Scientist: The target is a DUF4625 domain-containing protein from unclassified Ignavibacteria: MKKYFILLSFLFIFGCGKKEETKLQAVNPEAAAFDMGDGASEVNASVIVKGFQQNEAGGFFNSELSYSVDLQRPDGTSAKNKFSDVMTNKVKEKLPDQQLNIQFELDSTFVEGKYKLVINIKDKNSAQTVTAEKEFDLGEE

The starting design is an 85-residue minibinder: SEEEQLEELKELIEEAKEEFKEYMEEAEENGEEPKNPMKVFNLALRPVVRKMLRSQFKTLTVEVTYTAKNGKEYELELKVKKRDN

The two are predicted to dock like this:
């Protein structure tokens, strides 16, 4: 036996404002490493995210971005999930963009050379994903 | 503008140097030798590094000196380089 009350609630769509579909973008990644003075290095990186969905509730715009960072070594092998975090916002006006910050340590087992930082970003509200990459040098070279 | 970015970096650098010096002074007041002053300096410089990463500058060198009451001198340097895209 099928019940059909679901159909009536759907009919409340009155053509109110367009749901803005935005394309998730990650732009201008930057990364650098520096010596911490104890044999470890700190990697600092950032990226600018645009086009994430901001849901209005209770006079605020809510956004949620999850991100994780992988590292490609000079020999092409990967160190997975060196950093992860979630950025949430609850703000009175929509954000034009969001900077994501990344910082983690590398111990002395990481050889000097050219690395590639890989930033995986997910907009939790839209389920869209993007990736950004940036090369950096570990060590004086 | 480049001038605006440089002025912002200078302000952050001075704040970081002051934070580092406060740490050194506090350790001295407690009769302790700082365990890892270079690490403290690097951590105080995190806002500077973050700002430099978003700037047009490709290289940043920050130096600080501190002379303790017992005459011991600390001279520390942080050097950061970033790649073009």
């Amino acid at each position: 036996m099928k019940k059909y009350f679901i159909l009536l609630s759907f009919l409340f769509i009155f053509g109110c404002g367009k749901k803005e579909e935005t394309k998730l973008q990650a732009v201008n990644p930057e990364a650098a490493a520096f010596d911490m003075g104890d044999g470890a290095s700190e990697v600092n990186a950032s990226v600018i995210v645009k086009g994430f969905q901001q849901n209005e509730a209770g006079g605020f715009f809510n956004s949620e971005l999850s991100y994780s960072v992988d590292l490609q070594r000079p020999d092409g092998t990967s160190a997975k999930n060196k950093f992860s975090d979630v950025m949430t916002n609850k703000v009175k006006e929509k954000l034009p963009d969001q900077q994501l910050n990344i910082q983690f340590e590398l111990d002395s087992t990481f050889v000097e050379g050219k690395y590639k930082l890989v930033i995986n970003i997910k907009d939790k509200n839209s389920a869209q994903t993007v990736t950004a990459e940036k090369e950096f040098d570990l060590g004086e070279e | 503008s480049e001038e605006e970015q440089l002025e912002e970096l200078k302000e952050l650098i001075e704040e970081a140097k002051e934070e580092f010096k406060e740490y050194m002074e506090e350790a001295e007041e407690n009769g302790e030798e700082p365990k890892n002053p270079m690490k403290v300096f690097n951590l105080a410089l995190r806002p500077v590094v973050r700002k430099m990463l978003r700037s047009q500058f490709k290289t940043l060198t920050v130096e600080v000196t501190y002379t303790a009451k017992n005459g011991k001198e600390y001279e520390l340097e942080l050097k950061v380089k970033k790649r073009d895209n």

Where do they meet?

Colleague: The binder's second helix lies across the target's strands, reaching hydrophobic Phe34, polar Asn44 and Ser46, and a loop bearing Met36 and Asp38. The binder's second strand also meets target Phe34, and its tail lies by target Lys134 to Asp137. All structures and binding effects here are computed, with no experimental test behind them.

Scientist: The start is our first template. Arg46, on the binder's second helix, forms a salt bridge with target Glu42 and touches Gln103. Would R46A improve it?

Colleague: No, the prediction is a lateral change. Alanine only grazes target Glu42, so the salt bridge seems dispensable.

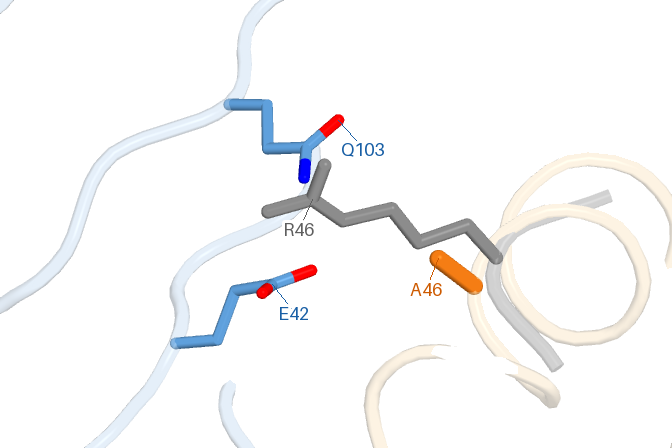
R46A beside target Glu42 and Gln103, with the old side chain gray, the new one orange and target residues blue. Each close-up shows one of several predicted models, with close polar atoms joined by dashes; the description keeps to bonds found in a majority of the models.

Scientist: Leu53, on the same helix, nestles against target Glu30, Ala31, Asn44 and Ala45. Tell me plainly whether L53R helps or harms.

Colleague: It harms predicted binding greatly, leaving no reliable pose. A long, charged side chain probably fits this snug patch poorly.

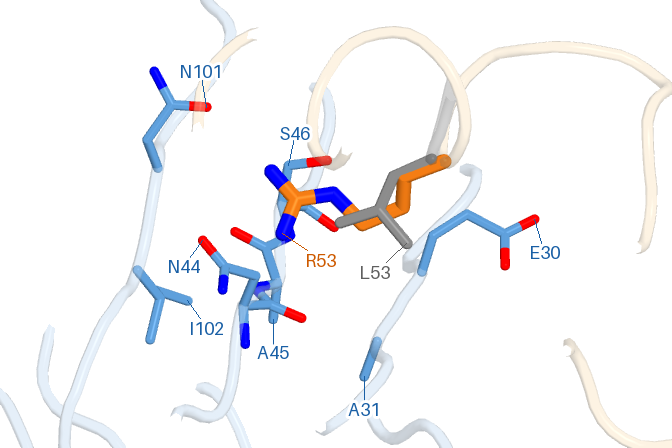
L53R overlaid on the template's pose, near target Glu30, Ala31, Asn44 and Ala45.

Scientist: Leu78, on the binder's second strand, rests on target Phe34. Is L78I tighter, looser or the same?

Colleague: Much looser in the model, with no dependable placement. Isoleucine is similarly hydrophobic but branches nearer the backbone, so shape appears to matter.

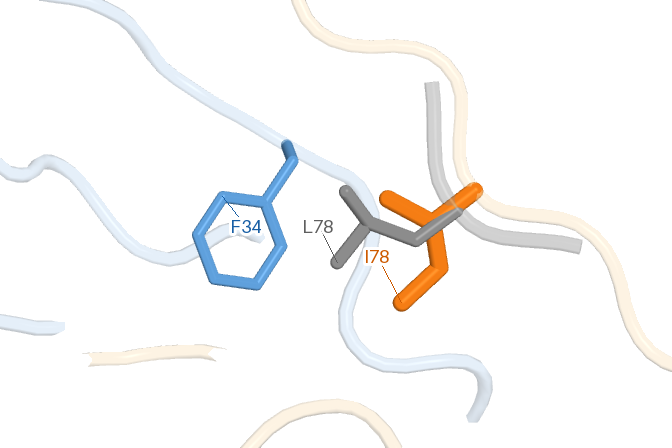
L78I overlaid on the template's pose, beside target Phe34.

Scientist: Binder Arg54, on the second helix, hydrogen-bonds to target Asn28 and Ser46 and touches Ile48 and Gln99. Binder Val80, on the second strand, meets target Phe34. Should R54K+V80L keep, gain or lose binding?

Colleague: It is expected to lose binding. Lysine retains only target Gln99, while leucine reaches target Ala32 and Phe34. The missing hydrogen bonds may be responsible, though neither replacement is isolated.

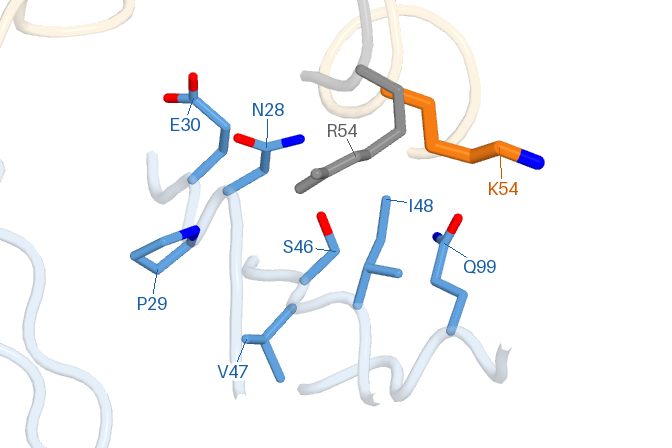
R54K near target Asn28, Ser46, Ile48 and Gln99.

Scientist: Asn42, on the binder's second helix, touches target Phe34 and Met36 and hydrogen-bonds to Asp35's backbone. Would N42I be an improvement?

Colleague: No, a large predicted setback, without a convincing pose. The branched side chain may crowd this spot.

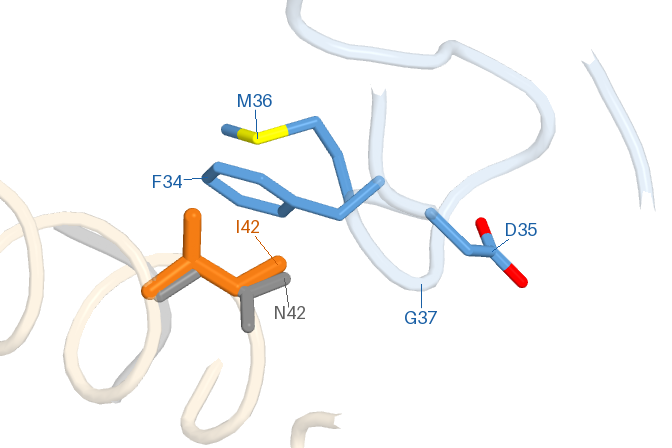
N42I overlaid on the template's pose, near target Phe34, Asp35 and Met36.

Scientist: R54N+K82Y changes that hydrogen-bonding arginine and the binder's tail Lys82, which grazes target Glu30, Ala31 and Ala32. Does it help or harm?

Colleague: It harms modelled binding severely, and the placement is uncertain. Asparagine may be too short to reach arginine's partners, but tyrosine could also contribute.

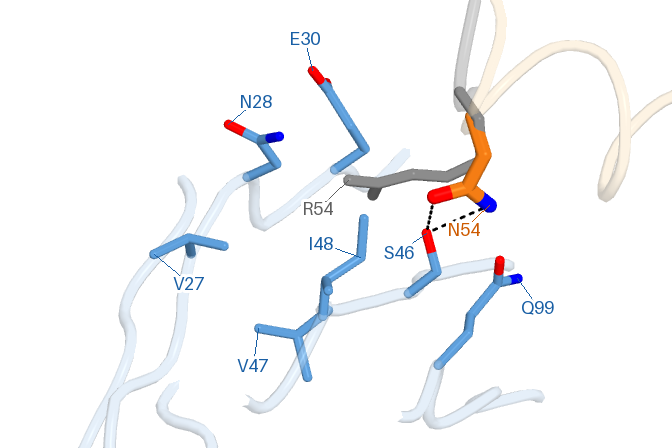
R54N near target Asn28, Ser46 and Ile48.

Scientist: The binder's last residue, Asn85, just brushes target Lys134. What is the verdict on N85Y?

Colleague: Far looser by prediction, with no trustworthy pose. So slight a contact does not explain the loss.

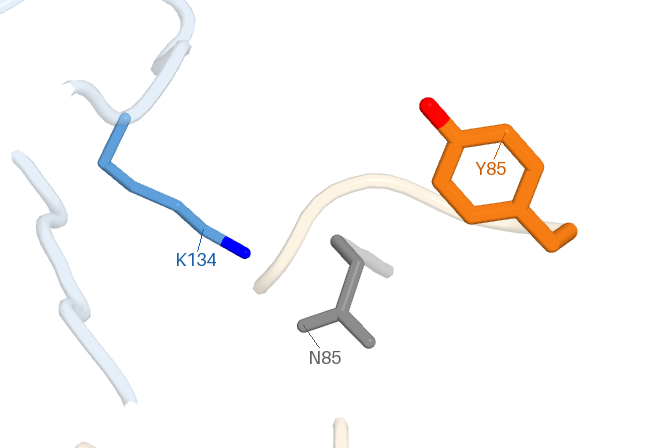
N85Y overlaid on the template's pose, beside target Lys134.

Scientist: R54Y puts a ring where the binder's arginine bonds to target Asn28 and Ser46. Is binding kept, gained or lost?

Colleague: Lost to a degree, the model says. Tyrosine hydrogen-bonds to the backbones of target Asn28, Ser46 and Val47 and lies against Glu30, Ile48 and Gln99. Perhaps it misses arginine's charge or its bond to the target's Ser46 side chain.

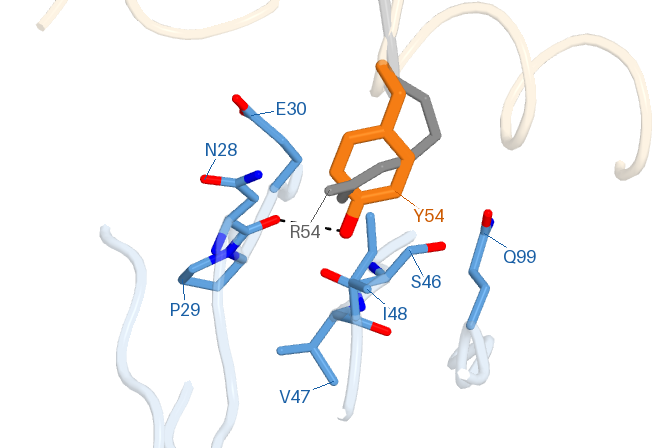
R54Y among target Asn28, Glu30, Ser46 and Val47.

Scientist: Binder Lys82 skims target Glu30 to Ala32. Would K82E improve the template?

Colleague: No, it is a major computed setback, with no settled pose. Repulsion from target Glu30 is a plausible cause.

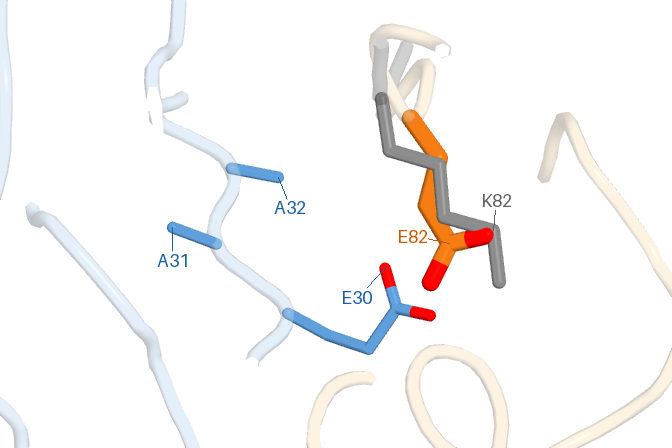
K82E beside target Glu30, Ala31 and Ala32.

Scientist: On the second helix, binder Lys39 touches target Met36 and pairs with Asp38, while binder Arg46 pairs with target Glu42. Does K39G+R46I help or harm?

Colleague: It is predicted to harm badly, and no clear pose emerges. Both positive charges go, and glycine may weaken the helix, but the effects cannot be separated.

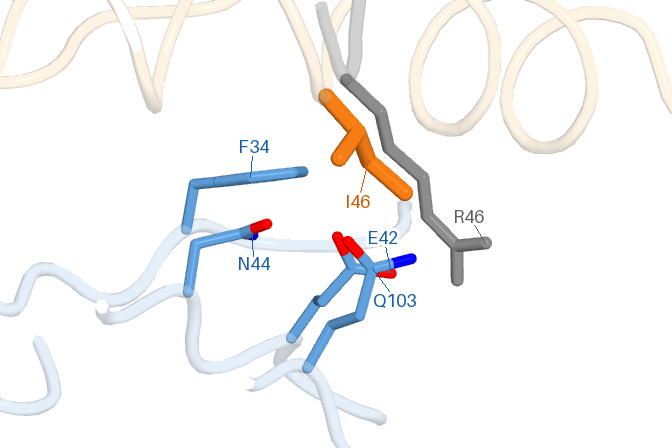
R46I overlaid on the template's pose, near target Glu42 and Gln103.

Scientist: Binder Arg50, also on that helix, touches target Asn101 and hydrogen-bonds to Gln103. Is R50Q tighter, looser or the same?

Colleague: Tighter, as modelled, and this mutant becomes the template. Glutamine keeps target Asn101 and hydrogen-bonds to Ser46 and Ala45's backbone. The shorter amide seems to suit this polar patch, although some contacts with target Asp35, Met36 and Asp38 disappear.

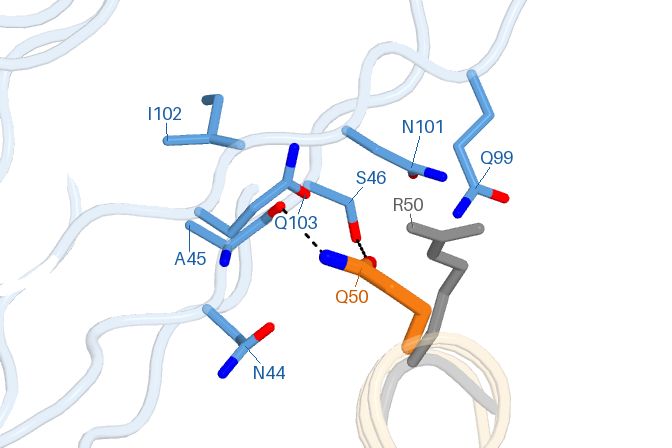
R50Q near target Ala45, Ser46, Asn101 and Gln103.

Scientist: Binder Asn85 now makes a backbone hydrogen bond to target Lys134. Should N85Q keep, gain or lose binding?

Colleague: It is expected to keep it, and the template stays. The bond persists, presumably because it needs no particular side chain.

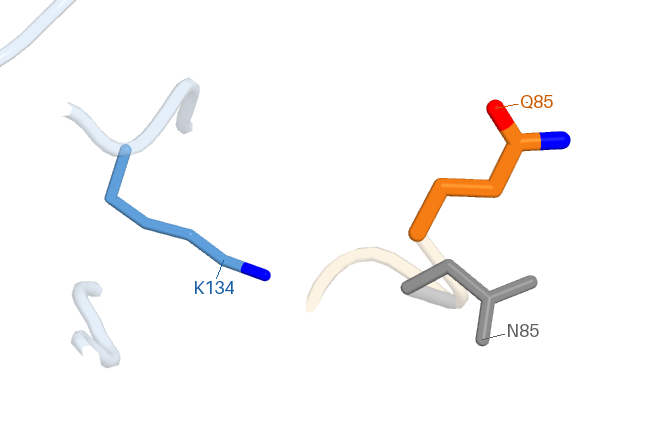
N85Q beside target Lys134.

Scientist: R54H+N85Q combines that replacement with a change to the binder's arginine, which contacts target Asn28, Glu30, Ser46, Ile48 and Gln99. Would switching improve things?

Colleague: No, the predicted setback is large. Histidine still bonds to target Ser46 but loses the backbone hydrogen bonds, and binder Gln85 merely brushes target Glu135. Since N85Q alone is neutral, histidine's shorter reach is the likelier cause.

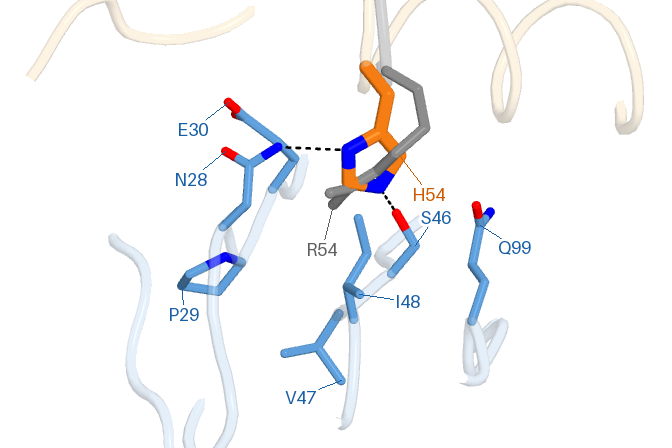
R54H near target Asn28, Ser46 and Ile48.

Scientist: Binder Gln50 bonds to target Ala45 and Ser46, and binder Leu53 fills the patch around target Ala31. Does Q50L+L53E help or harm?

Colleague: It harms computed binding heavily, with no credible pose. Leucine cannot make glutamine's side-chain hydrogen bonds, and glutamate brings negative charge near target Glu30; either could matter.

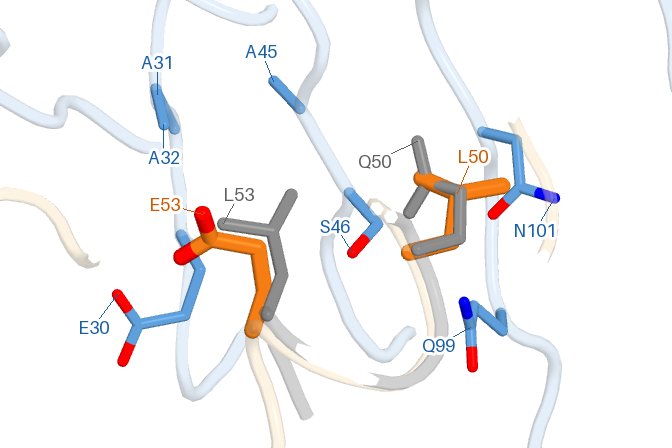
Q50L+L53E overlaid on the template's pose, near target Glu30, Ala45 and Ser46.

Scientist: L53A+L78M changes the binder leucines against target Ala31 and Phe34, respectively. Your verdict?

Colleague: Much looser in the prediction, and the pose is unresolved. Alanine may leave a gap and methionine may fit less neatly, though their shares are unknown.

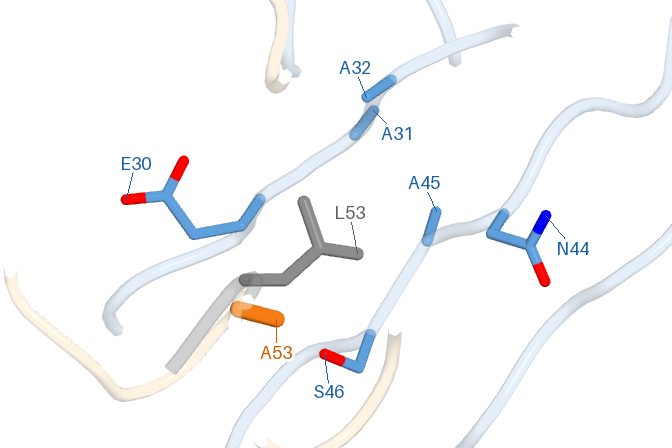
L53A overlaid on the template's pose, near target Glu30, Ala31, Asn44 and Ala45.

Scientist: Early in the second helix, binder Met38 grazes target Asp35 to Gly37, while binder Lys39 touches target Met36 and now pairs with Glu105. Should M38Q+K39R keep, gain or lose binding?

Colleague: It is expected to gain, and becomes the template. Glutamine rests on target Gly37, while arginine keeps target Met36 and bridges both Asp38 and Glu105. Binder Asn42 and Leu43 regain contacts with target Asp35 and Met36. Arginine's broad charged group may suit the two acids, but credit belongs to the pair.

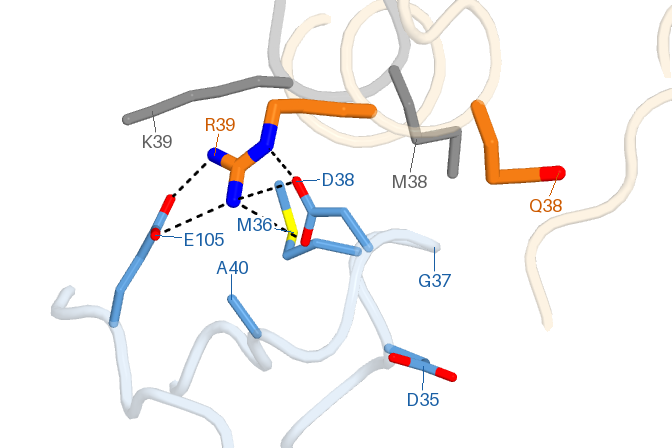
M38Q+K39R near target Met36, Gly37, Asp38 and Glu105.

Scientist: That arginine and its helix neighbour Leu43 both touch target Met36. Would R39L+L43D improve the template?

Colleague: No, it is a severe modelled setback. The binder sits differently, and neither new residue holds a steady target contact. Losing the salt bridges while putting an acid by target Met36 probably disfavors the earlier pose.

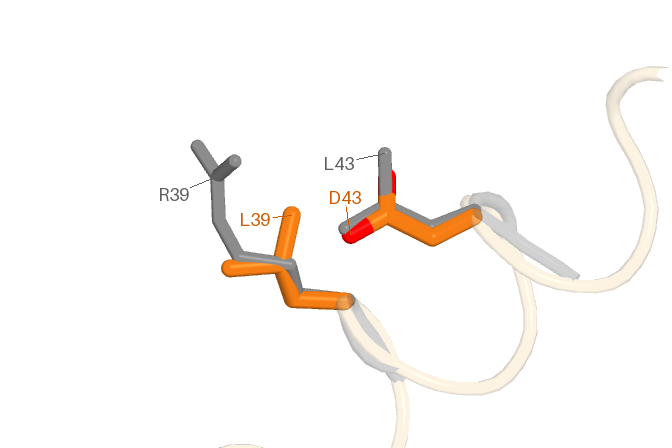
R39L+L43D with the old binder overlaid on the new pose and no target residue close enough to draw.

Scientist: Binder Ala16, on the first helix, and Glu73, on the second strand, have no lasting target contacts. Does A16V+E73K help or harm?

Colleague: Neither, really, by prediction, so the template stands. Both remain off the interface, which probably explains it.

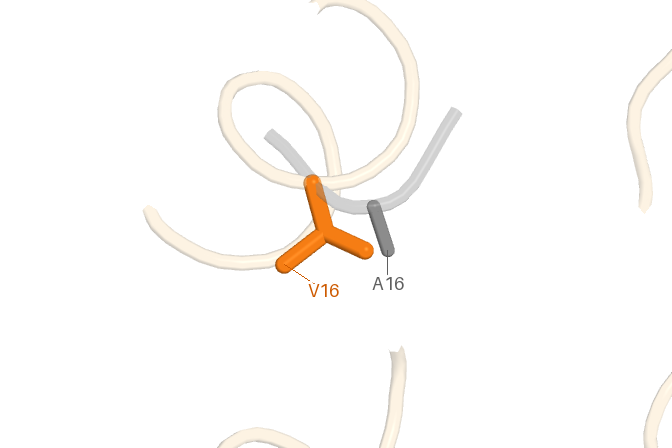
A16V, with no target residue close enough to draw.

Scientist: Binder Asn42 touches target Phe34 and Met36 and bonds to Asp35's backbone. Is N42A tighter, looser or the same?

Colleague: About the same in the model, so it is not carried forward. Alanine still meets target Phe34 and Met36 without the hydrogen bond, suggesting that isoleucine's problem is shape.

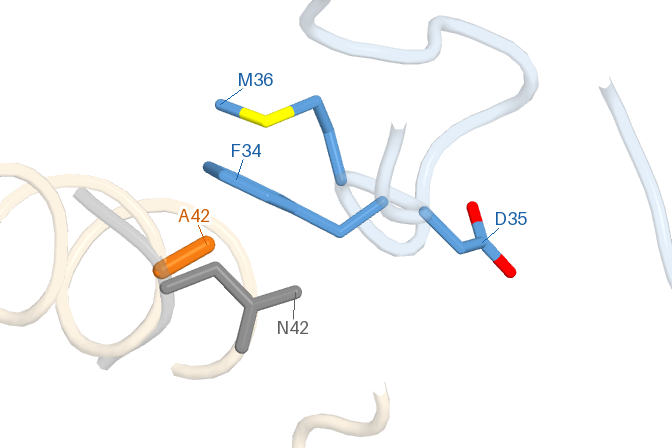
N42A beside target Phe34, Asp35 and Met36.

Scientist: Which design comes out best overall?

Colleague: M38Q+K39R+R50Q, predicted to bind far better than the start, with a confidently modelled interface: SEEEQLEELKELIEEAKEEFKEYMEEAEENGEEPKNPQRVFNLALRPVVQKMLRSQFKTLTVEVTYTAKNGKEYELELKVKKRDN

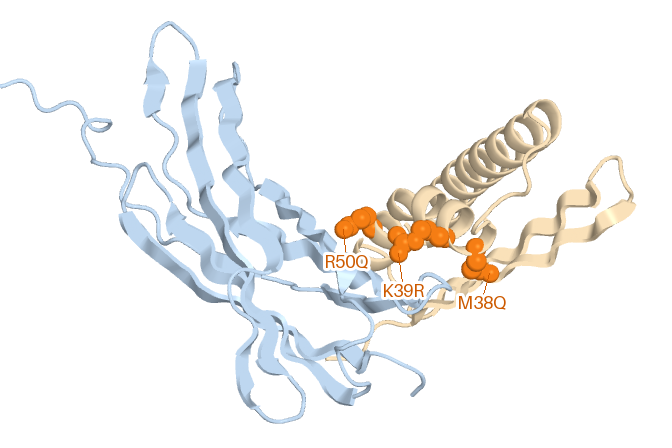
The final complex, with the target pale blue, the binder pale orange and side chains that differ from the start as orange spheres.

Scientist: What does this target want from a binder?

Colleague: The predictions favor a closely fitted hydrophobic center: binder Leu53 against target Ala31 and Ala45, and binder Val49, Leu78 and Val80 around target Phe34. Beside it, they favor binder Gln50 and Arg54, which hydrogen-bond to the target's backbone and polar side chains. At the target's Met36 loop, they favor binder Gln38 together with Arg39, which reaches target Asp38 and Glu105, with binder Leu43 retained.

In the binder, positions 42 and 46 each tolerate alanine. The models argue against charge at 53, isoleucine at 42 or 78, an acid at 82, tyrosine at 85, and every tested mutant lacking Arg54.